The target is a GNAT family N-acetyltransferase from Planctomycetota, and the binder is a nanobody.

Target sequence: MASVKIDIVGMDELDLIVNLYGQIFQPPQDHAYFRRRLEAHRVSLMMVAELERRPVGFLVGYELRYTTYYAWLIGVLPDARRMGVASQLLEAQEAWCRENDYEMVRFECYNHHRPVLHVALSHGFSIVGIRYDSRTLGNLVIFEKQLREDTA

Starting nanobody: QVQLQESGGGLVQAGGSLRLSCAASGSISSDDVMGWYRQAPGKEREFVATINYEGSTNYADSVKGRFTISRDNAKNTVYLQMNSLKPEDTAVYYCAVIDLSPSFSPIPSYYWGQGTQVTVSS

The site includes a strand running from Trp72 to Val76, a hydrophobic patch around Ile74 and Val116, and loops bearing Phe25, Arg81, His113 and Arg135. Numbering is sequential along each chain, not by an antibody scheme. All structures and effects are computed, and none has been confirmed by experiment.

Binder Ile107, in CDR3, rests against target Phe25, Trp72 and Leu73. Does I107Y damage binding?

Prediction: It does, severely, and the starting design is kept. The mutant cannot be placed reliably on the target, so no contacts explain the loss.

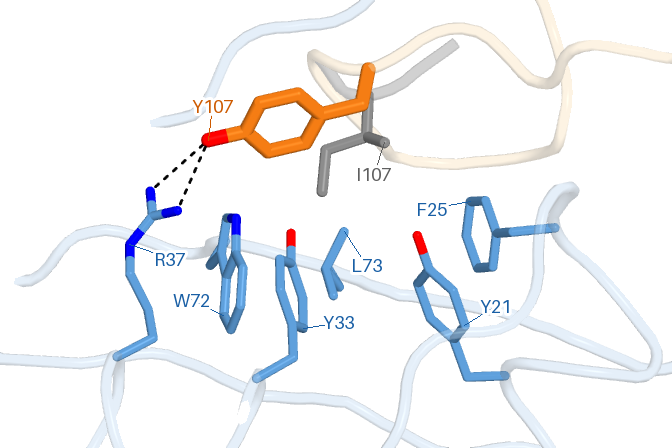
I107Y, with the old side chain gray, the new one orange, and target residues including Phe25, Trp72 and Leu73 blue. Here and below, any dashes link polar atoms that lie close in one sampled model; the discussion ignores those that don't recur across predictions.

In CDR3, Ser103 touches target Phe25 and hydrogen-bonds to the backbone of Ile74 and Gly75. Binder Phe104 sits among target Ile74, Ala86, Phe107, Val116 and Val119. Might S103I with F104M bind more poorly?

Prediction: Yes, poorer binding is expected, and both are dropped. Ile103 loses the hydrogen bonds, while Met104 reaches target Leu90 but leaves Ala86 and Val119. Losing either the polar group or the ring could be responsible.

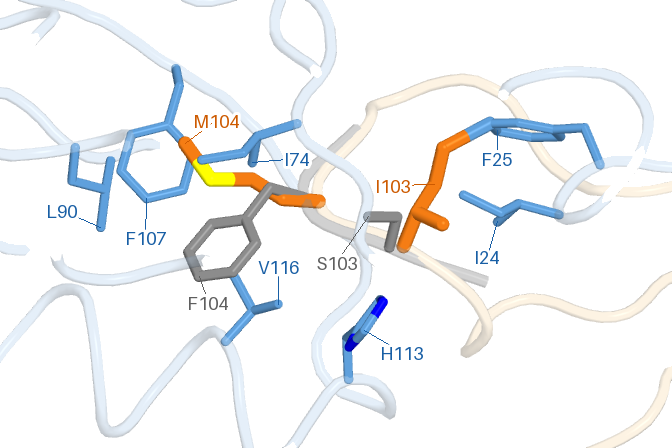
S103I and F104M near target Phe25, Ile74, Leu90 and Val116.

Thr50, in CDR2, contacts target Arg135 and Leu137 and hydrogen-bonds to the Arg135 backbone. Is binding preserved with T50V?

Prediction: It is preserved and greatly improved, making this the best design so far. Val50 gives up the hydrogen bond but stays against Leu137, and binder Pro106 gains target Trp72. A methyl probably suits the neighbouring leucine better than a hydroxyl does.

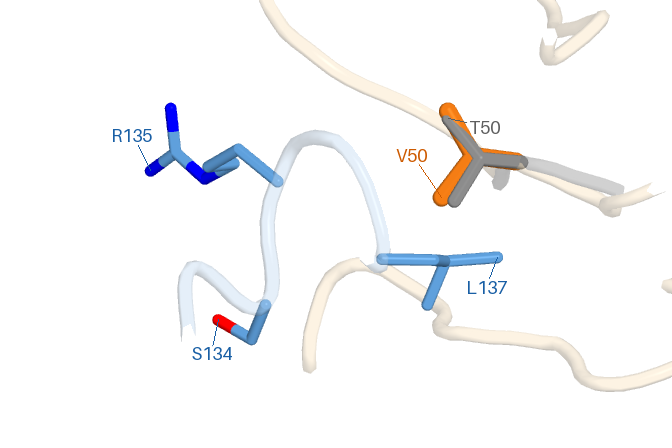
T50V beside target Ser134, Arg135 and Leu137.

Binder Val50 meets target Leu137. In CDR3, Leu100 touches target Tyr110, His112 and Thr136, Pro106 touches target Trp72 and Leu140, and Ser109 bonds to target Gln26. How do V50T, L100P, P106A and S109T together affect recognition?

Prediction: Recognition suffers badly, and the mutant is discarded. No dependable complex emerges. Undoing the valine probably contributes, and moving prolines may reshape CDR3.

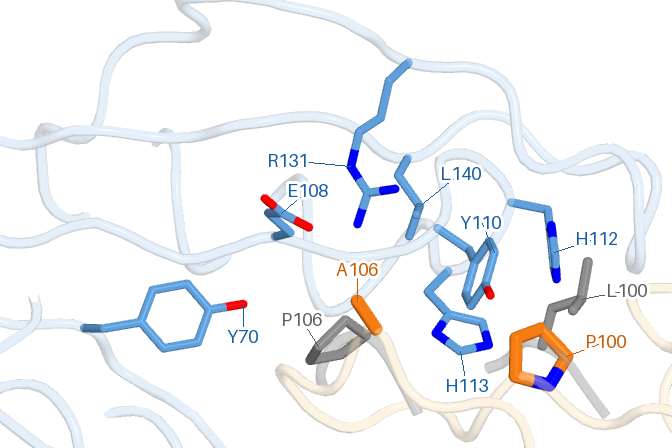
L100P and P106A near target Tyr110, His112 and Leu140.

Asn58, in CDR2, hydrogen-bonds to the backbone of target Ser134, and binder Tyr110 pairs backbone to backbone with target Gln26. Does N58Y with Y110I retain less affinity than the best design so far?

Prediction: No, it retains about the same, though the pair is not adopted. Tyr58 lies against target Ser134 and Arg135, perhaps offsetting the lost bond. Ile110 keeps the backbone pairing, which needs no ring.

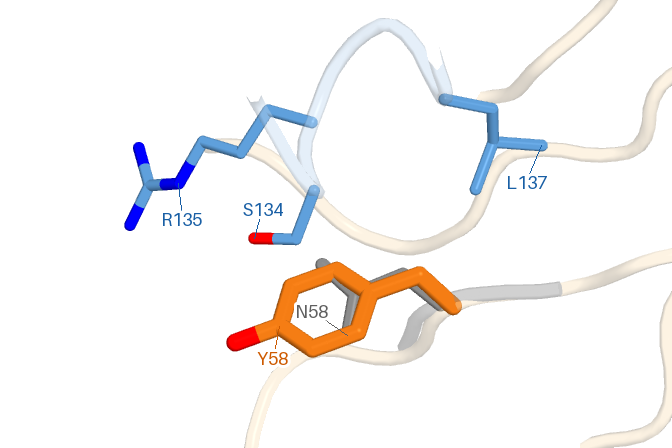
N58Y beside target Ser134, Arg135 and Leu137.

Ser56, in CDR2, only grazes target Leu137. Would S56N strengthen the binder's grip?

Prediction: No, binding stays roughly where it was, and serine remains. Asparagine is just as peripheral, which probably explains the indifference.

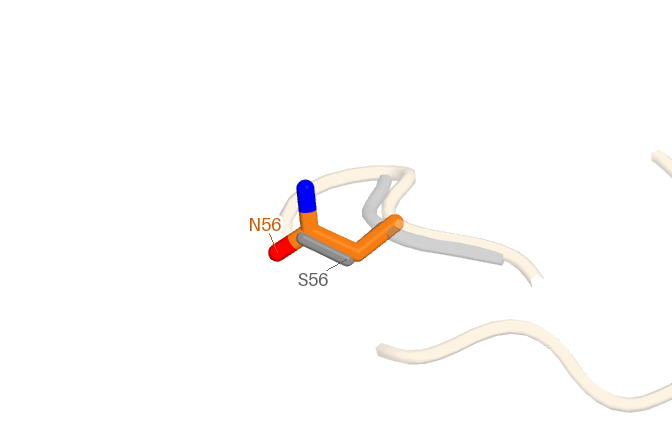
S56N, with no target residue close enough to draw.

Asp31 in CDR1 touches target His112, and Tyr111 in CDR3 touches target Gln26. In CDR2, Ile51 brushes target Leu137 and Asn58 bonds to target Ser134. Does combining D31S, I51V, N58K and Y111L harm binding?

Prediction: It does, greatly, so none is kept. Leu111 lets go of Gln26, Lys58 loses the hydrogen bond, and framework Phe47 parts from target Arg135. Placing lysine near that arginine may also cause repulsion, but no single cause is isolated.

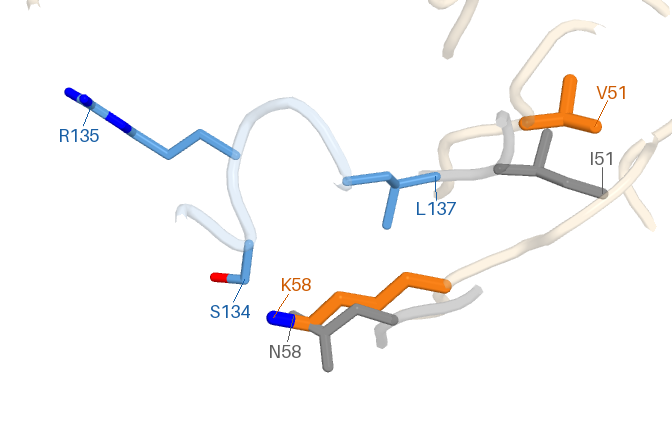
N58K and I51V near target Ser134, Arg135 and Leu137.

Binder Ser103 and Ser109 hydrogen-bond to the target backbone at Ile74 and Gln26, respectively. Might S103D with S109N be expected to bind more poorly?

Prediction: No, it should bind better, and both mutations carry forward. Both new residues touch target Phe25, and Asn109 keeps the Gln26 bond. Aspartate may suit the positive charge of nearby target Arg81, although this model shows no salt bridge.

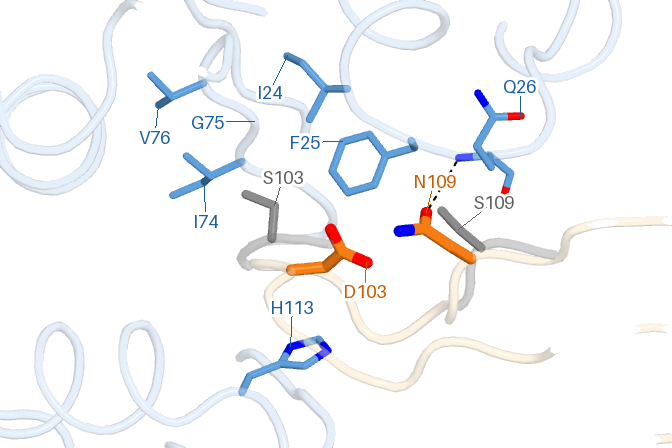
S103D and S109N near target Phe25, Gln26, Ile74 and Val76.

Binder Asp31 meets target His112. In CDR2, Val50 touches target Arg135 and Leu137, while Asn52 contacts that leucine and Thr57 skims it. Is binding preserved with D31I, V50I, N52Q and T57Y?

Prediction: No, it is sharply reduced, and the set is rejected. Gln52 gains a bond to the Leu137 backbone, but Ile31 disengages and binder Val33, Phe47 and Asn58 all lose interactions. The larger CDR2 side chains may shift the binder against this target loop.

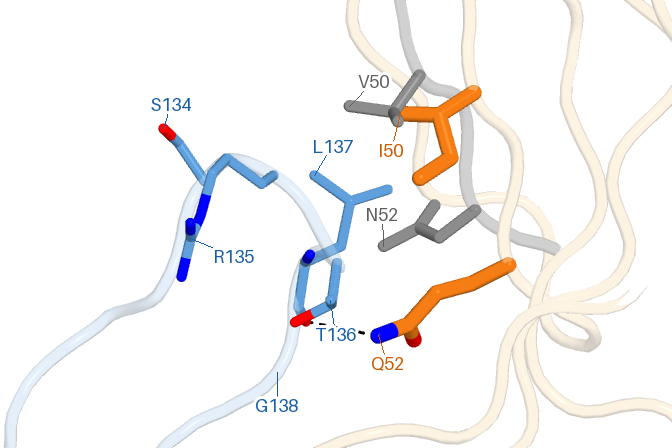
V50I and N52Q beside target Arg135, Thr136 and Leu137.

Binder Tyr53 has no lasting contact, Asn58 bonds to target Ser134, Pro102 scarcely reaches target His113, and Ile107 rests on target Trp72. What do Y53W, N58Y, P102A and I107F do to recognition?

Prediction: Recognition improves, and all four join the best design so far. Binder Phe107 contacts target Tyr21, Trp72 and Leu73, Ala102 meets target Phe25, and Tyr58 lies along target Ser134 and Arg135. Trp53 stays unengaged. Fuller aromatic packing is plausible, though credit cannot be assigned. If so, the earlier tyrosine at 107 may have suffered from its hydroxyl or its different sequence background.

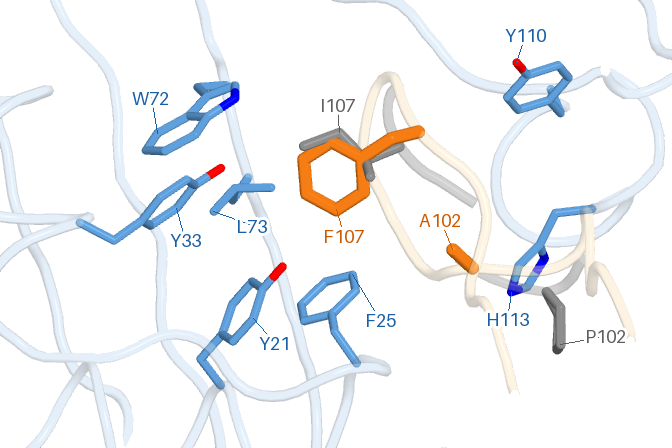
I107F and P102A near target Tyr21, Phe25, Trp72 and Leu73.

Binder Pro106 leans on target Trp72, and binder Tyr110 pairs with the backbone of target Gln26. Does P106G with Y110F retain less affinity?

Prediction: Yes, it retains less and is set aside. Phe110 keeps the pairing, and Gly106 trades Trp72 for a backbone bond to target Glu108. Glycine's flexibility may cost more than that bond returns.

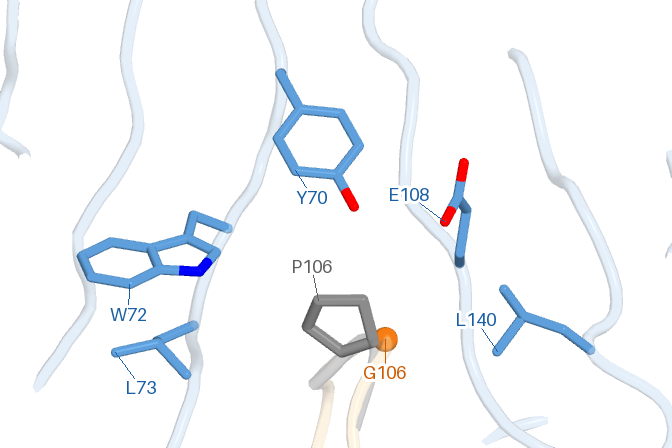
P106G near target Trp72, Glu108 and Leu140.

Binder Phe104 pairs backbones with target Ile74 and nestles against target Phe107, Val116 and Val119. Binder Tyr110 still pairs with target Gln26. Would F104Y with Y110W tighten the grip?

Prediction: No, it weakens the grip markedly, and neither is retained. Trp110 keeps its bond, but Tyr104 loses Ile74 and touches only target Ala86 and Val116. The hydrophobic patch probably accommodates a hydroxyl poorly.

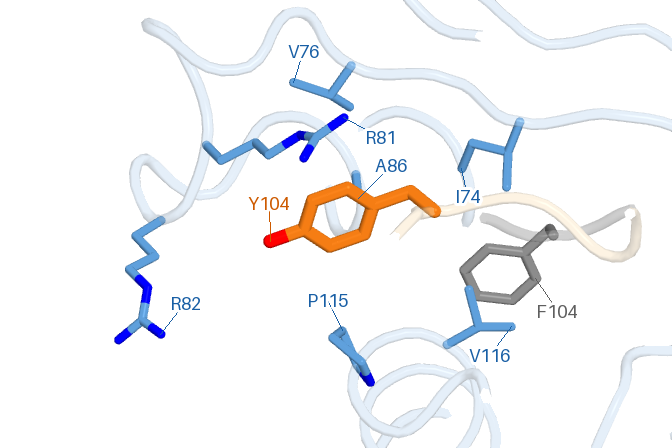
F104Y, with the old binder laid onto the new pose, near target Ile74, Ala86 and Val116.

Binder Ser56 hardly meets target Leu137, while Pro106 sits on target Trp72. Does S56W with P106I damage binding?

Prediction: It does, heavily, and both are dropped. Trp56 stays peripheral, while Ile106 shifts to target Glu108 and Leu140. Binder Phe104 loses target Phe107, and binder Phe107 loses target Tyr21, suggesting that proline helps position both rings.

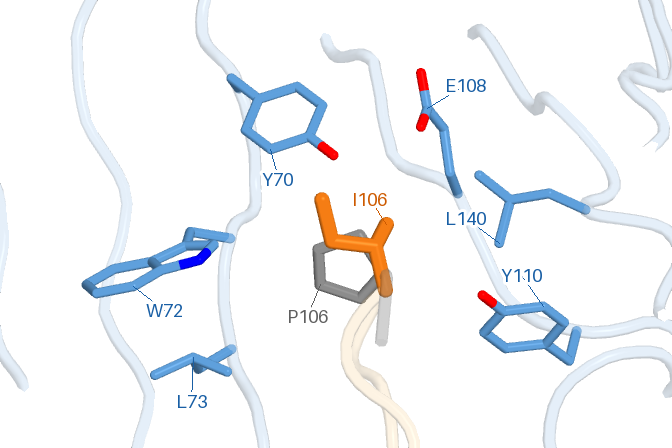
P106I near target Trp72, Glu108 and Leu140.

Binder Val33 touches target Thr136, and Val50 touches target Arg135 and Leu137. In CDR3, Leu100 meets target Tyr110, His112 and Thr136, and Ala102 meets target Phe25. Might a mutant with V33Y, V50I, L100Q and A102N bind more poorly?

Prediction: Yes, far poorer binding is expected, and it is discarded. Its placement is too uncertain to read contacts, though added bulk and polarity could disrupt these nonpolar positions.

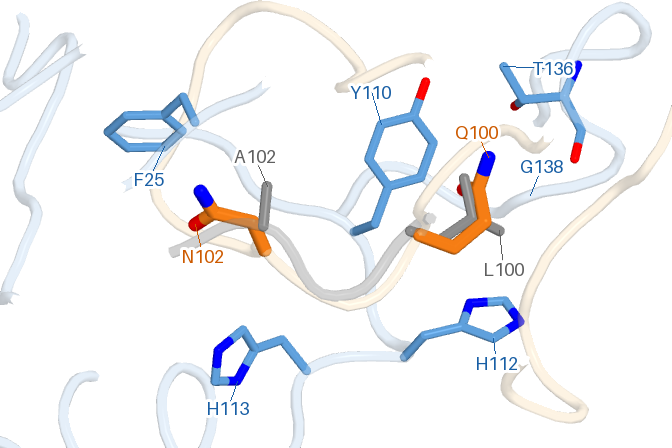
L100Q and A102N, laid onto the earlier design's pose, near target Phe25, Tyr110 and His112.

Binder Ala102 and Asp103 both touch target Phe25. Asp103 now also contacts target Gly75, bonds to the Val76 backbone and forms a salt bridge with Arg81. Is binding preserved with A102H and D103M?

Prediction: No, it falls steeply, and neither is kept. His102 gains hydrogen bonds to target Ile24 and His113, but Met103 makes only glancing contacts. Losing aspartate's polar interactions is the likeliest cause.

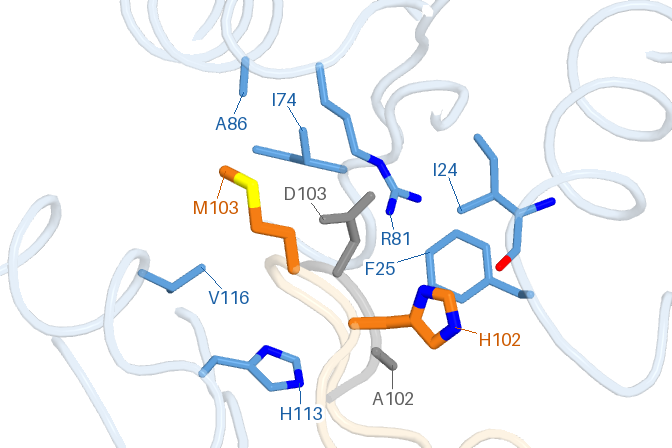
A102H and D103M near target Ile24, Phe25, Arg81 and His113.

The overall best design carries T50V, Y53W, N58Y, P102A, S103D, I107F and S109N. It is predicted to bind far better than the start, with a confidently modelled interface.

Final nanobody: QVQLQESGGGLVQAGGSLRLSCAASGSISSDDVMGWYRQAPGKEREFVAVINWEGSTYYADSVKGRFTISRDNAKNTVYLQMNSLKPEDTAVYYCAVIDLSADFSPFPNYYWGQGTQVTVSS

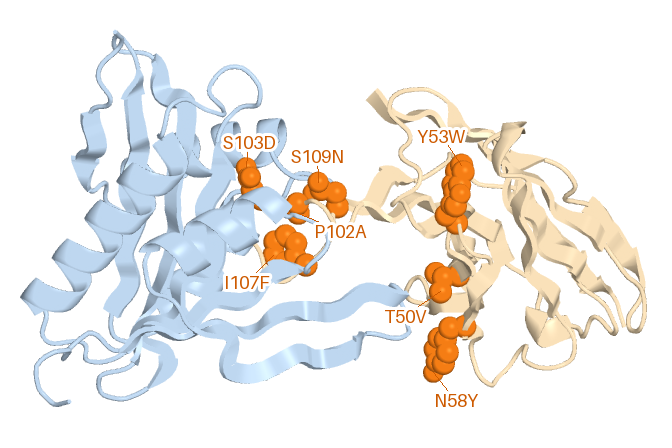
The final complex, with the target pale blue, the binder pale orange and the mutated side chains as orange spheres.

The predictions favor a binder whose CDR3 carries most of the interface. Phe104 fills the hydrophobic patch by target Ile74, binder Phe107 lies against target Tyr21 and Trp72, and Pro106 probably steadies both. Around them, the favored design has leucine at 100, a small residue at 102, aspartate at 103 facing target Arg81, and hydrogen bonds from 109 and 110 to target Gln26. In CDR2, a compact, nonpolar valine at 50 against target Leu137 is the only gain traced to a single mutation.

Binder positions 56 and 110 appear to tolerate some change. The predictions disfavor tyrosine at 107 and, judging from combined mutations, tyrosine or methionine at 104, hydrophobic residues at 103, extra bulk around 50 and replacement of Pro106.